Binder design against a Gadus C-type lectin domain-containing protein

The target was a C-type lectin domain-containing protein from Gadus, possibly one domain of the full protein.

Target sequence: MLHNKSLYRVSTTKKGWRASREDCQKRKADLVVINSREELAFVSRLMDTSWIGLSDREKEGTHKWVDGTPMTSSWRHVKPRDDGGARDCVVAGEDGWSEEPCNRLHHWICEKVLDLDHLEAERNKEGPRPGSSGG

Starting minibinder, 91 residues: QPLNLPAVFPKIGDSYYVPASLLKDEELYNEDDEELIREFLAAASKVANYLENNDGSIDSEEFRRLANNFLRLEKEIEERRRKKRAKKKKQ

Modelled complex:
């Protein structure tokens, strides 16, 4: 089983959520999708408050990652900003995740998933290792 | 609290680039690892610089060469981390 490799790009400037996402997408990346507690801890230490790839822009009250991955709540919590029905985007910071109006200016973090599965296979060309299919 | 981004990770334009493989080990680096870590960060810098100059495209032989070197060094770092974890468990 091969895991995707990622390179994170951390901005030193600030933009709104949509403009931040467009900047990532111009470079064939997207706003970061956080899939683990380790990634959460890392992102929280990289920069002051930063946009991540989570919003409820499509359906109010339902947060969805930019890659379509479902949000689970088992190890993370999004602090509400308000309940006025505004479509909100999510920032990550030292104190966790919070909803913010999507047009507010923040730093942002892009994740470029390097699709290197073919290169990984070439590096492991000495044949399948026993057990590599199981872990 | 933040990692020392300006001192450790490659900066290109108005951004820092951070490889995912450095997320997992808070016992980061000692004297024995310093040269390997420098080599790895230099390889990451070449990949990041290529991506910036090519709009994030990875469809070239030059990128494949840079990525292979990056992956080789990443594997070396992961192996050293694995060995260190094994030694700590035997304590």
């Amino acid at each position: 089983m091969l895991h995707n490799k990622s390179l994170y790009r951390v901005s030193t400037t600030k933009k709104g959520w949509r403009a931040s996402r467009e900047d990532c997408q111009k470079r064939k990346a997207d706003l970061v999708v956080i899939n683990s507690r380790e990634e959460l801890a890392f992102v929280s230490r990289l920069m002051d408050t930063s946009w991540i790839g989570l919003s409820d822009r499509e359906k109010e009250g339902t947060h969805k990652w930019v890659d379509g991955t479902p949000m689970t709540s088992s190890w993370r919590h999004v602090k509400p900003r308000d309940d006025g029905g505004a479509r909100d985007c999510v920032v990550a910071g030292e104190d966790g995740w919070s909803e913010e109006p999507c047009n507010r200016l923040h730093h942002w973090i892009c994740e470029k998933v390097l699709d290197l599965d073919h290169l990984e296979a070439e590096r492991n060309k000495e044949g399948p290792r026993p057990g590599s299919s199981g872990g | 609290q933040p990692l020392n981004l300006p001192a450790v990770f490659p900066k290109i334009g108005d951004s820092y680039y951070v490889p995912a493989s450095l997320l997992k080990d808070e016992e980061l680096y000692n004297e024995d690892d310093e040269e390997l870590i420098r080599e790895f960060l230099a390889a990451a810098s070449k990949v990041a610089n290529y991506l910036e100059n090519n709009d994030g495209s990875i469809d070239s032989e030059e990128f494949r060469r840079l990525a292979n070197n990056f992956l080789r060094l990443e594997k070396e770092i992961e192996e050293r981390r694995r060995k260190k974890r094994a030694k700590k468990k035997k304590q």

The site centred on the target strand from K5 to S11, flanked by helices carrying R27, F42, R45 and L46 and by the stretch from K112 to R123. All structures and outcomes here were computed, and none came from an assay. Each round edited the binder and was compared with the current lead, initially the starting design.

Round 1 was Y17->R/L23->I, after which predicted affinity was far lower. No reliable binding arrangement emerged. Binder Y17 had rested on target L7 and R9, hydrogen bonding to the latter, while binder L23 had lain against target Y8, E39 and F42. An arginine beside target R9 may have been repelled, although both side chains changed together.

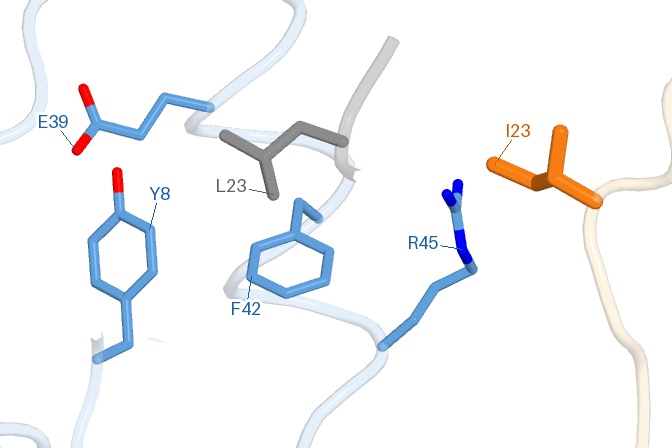
L23->I overlaid on the earlier pose near target Y8, E39, F42 and R45, with the old side chain gray, the new one orange and target residues blue. Each close-up shows one of several predicted models, with close polar atoms joined by dashes; the discussion ignores those that don't recur across predictions.

In round 2, with V18->A/A20->I applied, modelled binding weakened. Binder A18 kept the backbone hydrogen bond to target Y8 and the contact with F42. Binder I20 reached target N4, E39 and F42 but lost alanine's backbone bond to S6, and binder L23 came away from target Y8 and E39. The bulkier residue at 20 possibly crowded the end of the strand pairing.

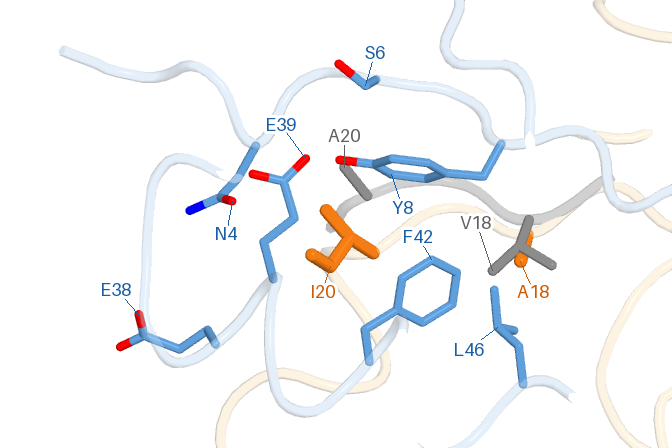
V18->A/A20->I near target S6, Y8, E39 and F42.

Under the round 3 variant, Q1->N/Y17->H/L23->Q/K75->Y, predicted interaction was strongly disfavoured. The binder could not be placed with confidence. Its Q1 had only grazed target R45, and its K75 had sat near the like-charged target R123. Shrinking the ring at 17 and making 23 polar seemed likelier causes, since both positions had covered hydrophobic target residues.

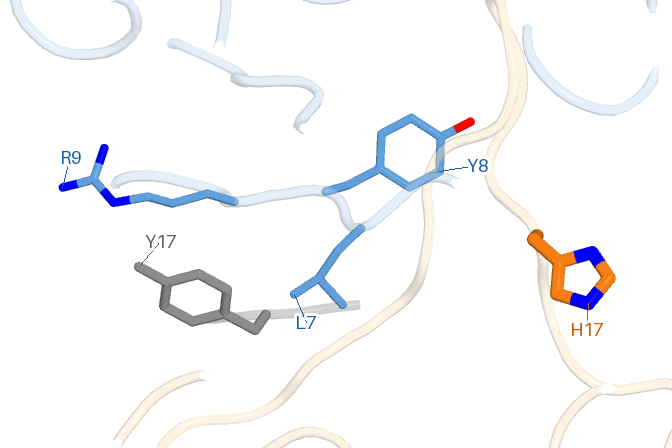
Y17->H overlaid on the earlier pose near target L7, Y8 and R9.

After L3->W/D14->L/E52->Q/D55->W in round 4, computed affinity fell sharply. No dependable complex was found. Binder D14 had hydrogen bonded to target T12, and binder E52 had formed salt bridges with target R9 and R27, whereas positions 3 and 55 had contributed little. Removing three acids, two of them facing basic patches, may have spoiled the charge match.

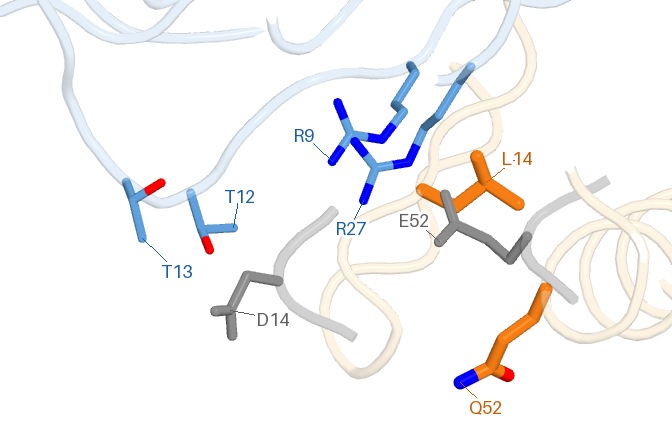
D14->L/E52->Q overlaid on the earlier pose near target R9, T12, T13 and R27.

When Y17->R/L23->M was applied in round 5, binding was predicted to weaken. Binder M23 preserved leucine's contacts with target Y8, E39 and F42, but binder R17 only skimmed target Y8 and R9, losing the tyrosine's hold. This variant differed from round 1 only at 23, so flexible methionine was apparently tolerated better there than beta-branched isoleucine.

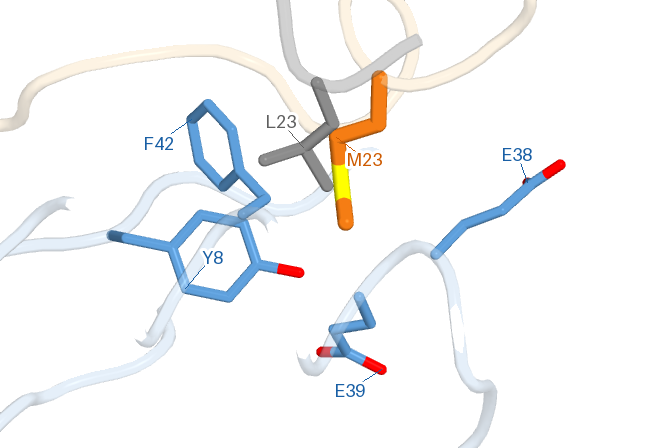
L23->M near target Y8, E38, E39 and F42.

Under V18->I/K46->A, in round 6, modelled interaction was favoured, and both edits entered the current lead. Binder I18 kept the backbone bond to target Y8 but lost contact with F42, and binder position 46 had no lasting contact before or after. Elsewhere, binder L51 met target K112, and binder F63 moved from target L116 to L119. These contacts did not clearly explain the gain.

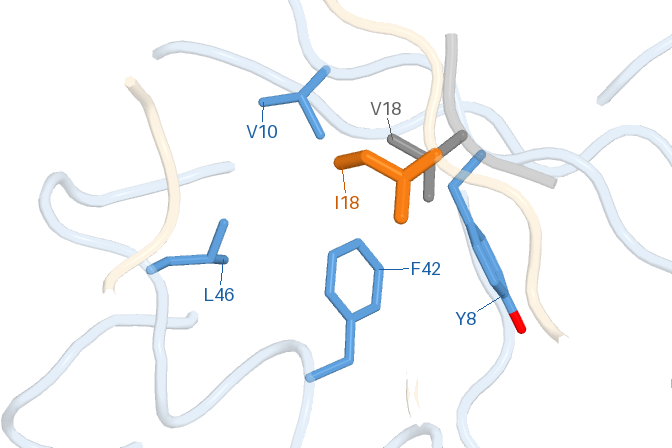
V18->I near target Y8, V10, F42 and L46.

Round 7 was P2->H/L5->F/E52->D/F70->M, after which predicted affinity was much lower. Binder P2 had contacted target V10 and made a backbone bond to M47, and histidine did neither. Binder F5 only brushed target R45, where leucine had nestled. Binder D52 retained the salt bridge to target R27, and position 70 stayed marginal, so the losses near the binder's N-terminus were the more visible explanation.

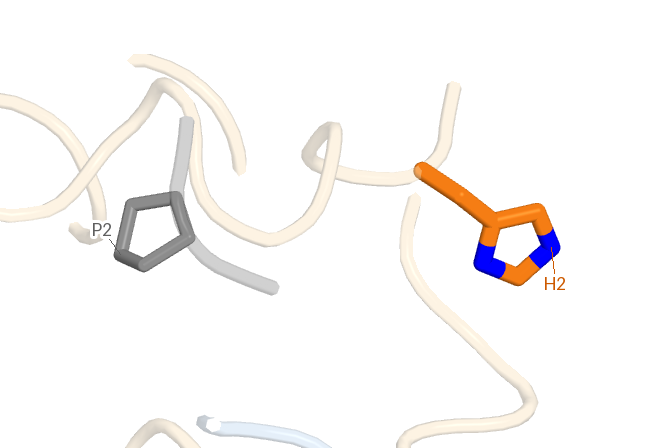
P2->H with the old binder overlaid on the new pose and no target residue close enough to draw.

With I18->V/D55->P in round 8, computed binding weakened. Binder V18 regained contact with target F42, but the hydrogen bonds from binder D55 to target K28 and from binder G56 to target K112 both disappeared. Proline restricts the backbone and may have reshaped this loop.

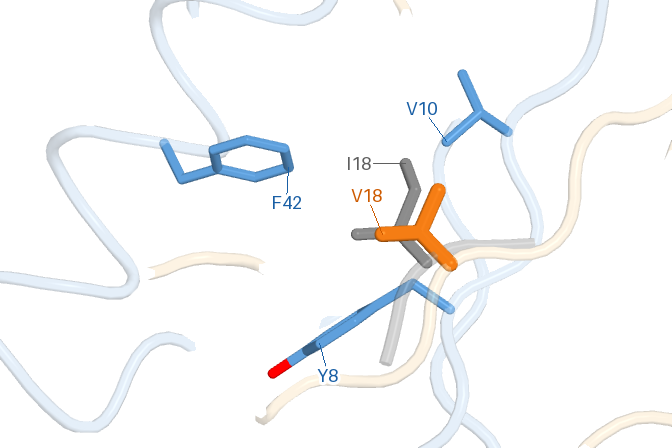
I18->V near target Y8, V10 and F42.

Under the round 9 variant, D14->N/D55->E, predicted interaction was essentially unaffected, and the current lead was kept. Binder N14, similar in shape to aspartate, preserved the bonds to target T12 and the contact with T13. Binder E55 lost the bond to target K28, perhaps offset by new contacts such as binder L22 against target F42.

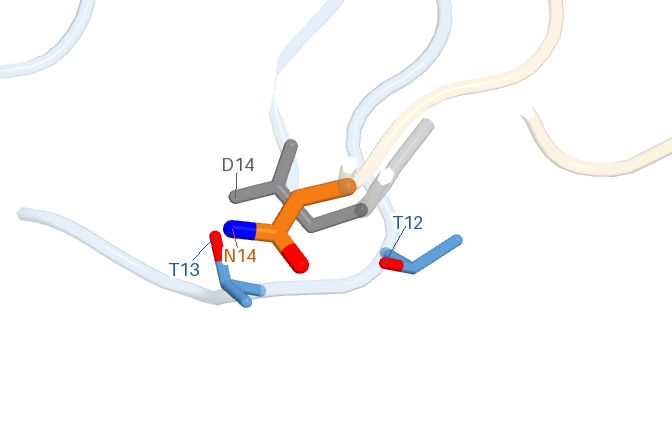
D14->N near target T12 and T13.

After Y17->N/G56->Y in round 10, modelled affinity was far lower. The binder docked differently. Its small, polar N17 no longer held target L7 or R9, while its Y56 leaned on target R27 and K112 without glycine's backbone bond to K112. Losing the ring at 17 or the glycine's flexibility could each have contributed.

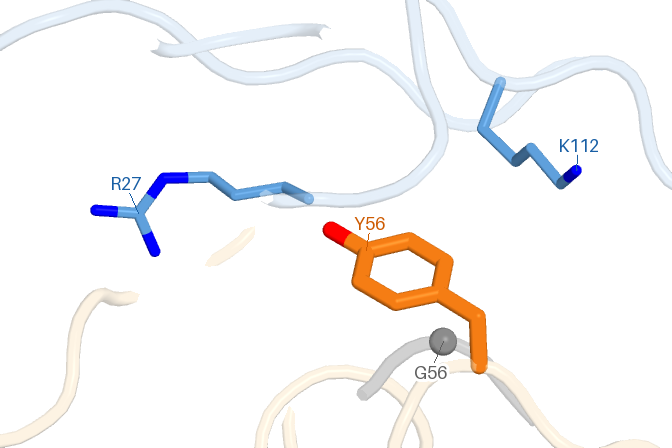
G56->Y near target R27 and K112.

When I18->N/P19->M was applied in round 11, binding was expected to weaken greatly. The complex had no trustworthy arrangement. Binder I18 had paired with the backbone of target Y8, and binder P19 had sat against target L7. Asparagine is a poor strand former and suits hydrophobic surroundings badly, though replacing the rigid proline may also have mattered.

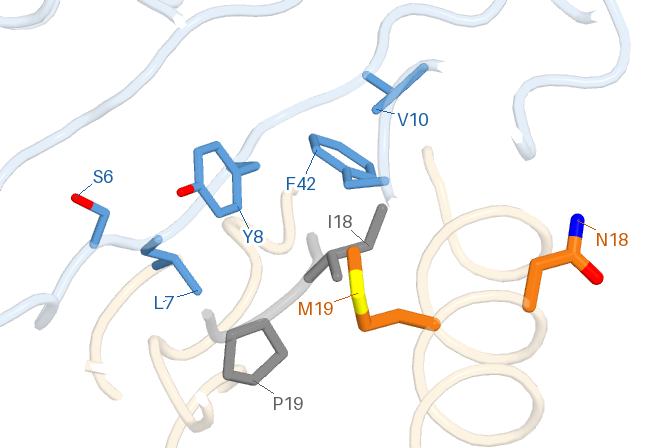
I18->N/P19->M overlaid on the earlier pose near target S6, L7, Y8, V10 and F42.

Under I18->V/A67->R, in round 12, predicted interaction was favoured, and this variant became the current lead. The binder shifted, with its V18 still paired to target Y8 and now touching L46. Binder A67 had hardly reached target L116, but the longer arginine lay along target L119 and A121 and hydrogen bonded to the L119 backbone. Salt bridges formed from binder E26 to target R45 and from binder D55 to target K28. Valine at 18 had also appeared in round 8, so its outcome depended on the accompanying edit.

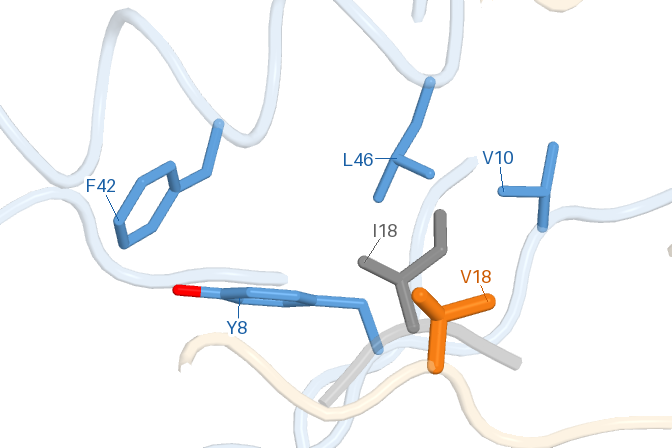
I18->V near target Y8, V10, F42 and L46.

After V18->Y/E26->W/A48->R/R64->H in round 13, computed affinity dropped steeply. No credible docking remained. Tyrosine may have been too large for the space by target L46, tryptophan could not keep the salt bridge to target R45, and arginine at 48 put positive charge where alanine had met target K112. Binder R64 had made only a glancing contact with target A121.

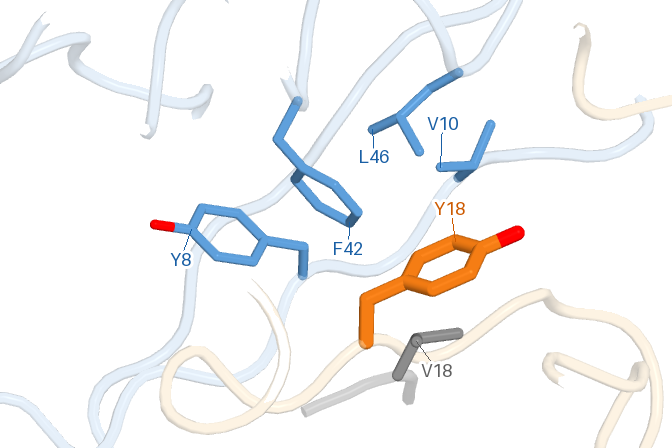
V18->Y near target Y8, V10, F42 and L46.

With S15->G/Y17->W/K24->R/R67->A in round 14, modelled binding strengthened, and all four edits passed into the current lead. Binder W17 kept tyrosine's contacts with target L7, R9 and K112 and added Y8, consistent with its broader ring. Binder R24 formed a salt bridge with target E38 and lay against F42, both of which lysine had scarcely reached. Binder G15 came lightly against the target strand, and neighbouring D14 gained a salt bridge to target R27. Restoring binder A67 gave up the bond to target L119, which was evidently dispensable here.

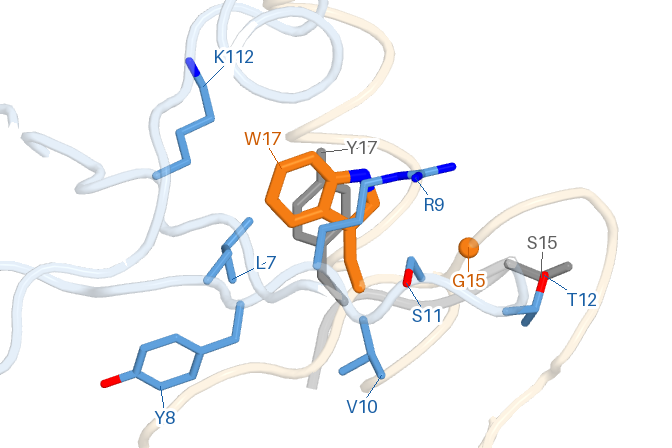
S15->G/Y17->W along target L7 to T12 and near K112.

Under the round 15 variant, D14->E/Y16->D/A48->P/L51->G, predicted interaction was heavily disfavoured. The binder's position became uncertain. Its D14 had bridged target R9 and R27, its Y16 had paired with target V10 and covered T12, and its L51 had touched target K112. Besides disturbing these contacts, the edits put proline and glycine into the binder's first helix, which both tend to destabilise.

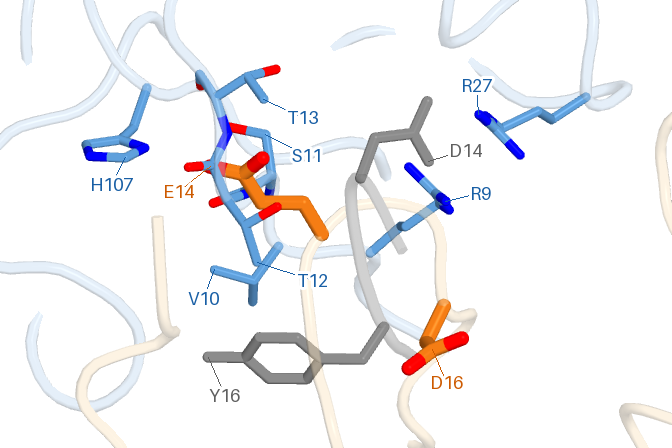
D14->E/Y16->D overlaid on the earlier pose near target R9, V10, T12 and R27.

After L23->V/E52->Q/L71->I/R72->K in round 16, predicted affinity was lower. The binder shifted, and its shorter V23 lost leucine's contacts with target Y8, F42, R45 and L46. Neutral binder Q52 lost the salt bridge to target R27. Binder I71 touched only target L116, where leucine had also reached K5, L119, E120 and R123. Binder position 72 contributed little either way.

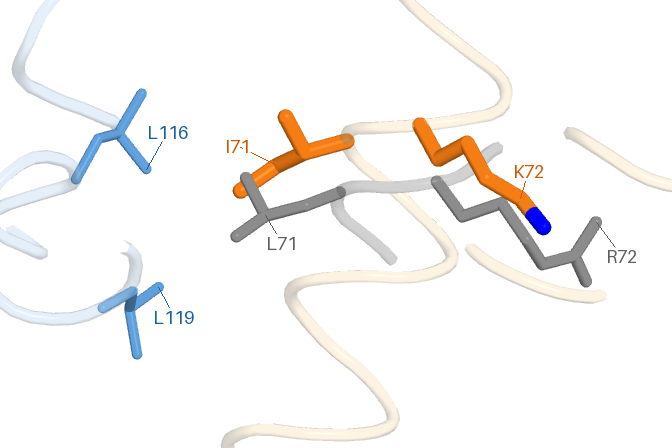
L71->I/R72->K near target L116 and L119, with the old binder overlaid on the new pose.

The best design came from round 14 and carried S15->G/Y17->W/K24->R/K46->A relative to the start. It was predicted to bind far better than the starting design, with a confidently modelled interface.

Final sequence: QPLNLPAVFPKIGDGYWVPASLLRDEELYNEDDEELIREFLAAASAVANYLENNDGSIDSEEFRRLANNFLRLEKEIEERRRKKRAKKKKQ

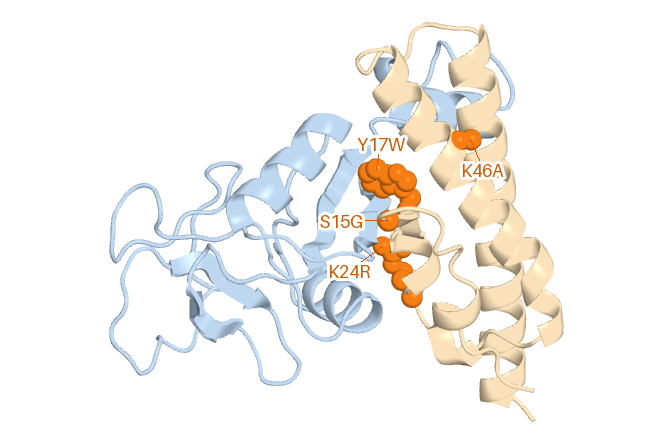
The final complex, with the target pale blue, the binder pale orange and side chains that differ from the start as orange spheres.

The predictions favoured a binder whose positions 14, 16, 18 and 20 paired backbone to backbone with target T12, V10, Y8 and S6. Along that stretch they favoured aspartate or asparagine at 14, aromatic rings at 16 and 17, valine or isoleucine at 18, proline at 19 and alanine at 20. Binder L23 covered the hydrophobic patch at target Y8, F42 and L46, while binder F63, F70 and L71 gathered around target L116. Charges completed the fit, with binder E26, E52 and D55 facing target R45, R27 and K28, and binder R24 facing target E38.

Because edits came in groups, the cautions remained inferences. The predictions argued against smaller or basic residues at 17, polar or bulky aromatic residues at 18, beta-branched or polar residues at 23, loss of the acid at 52, and proline in the first helix or the loop after it.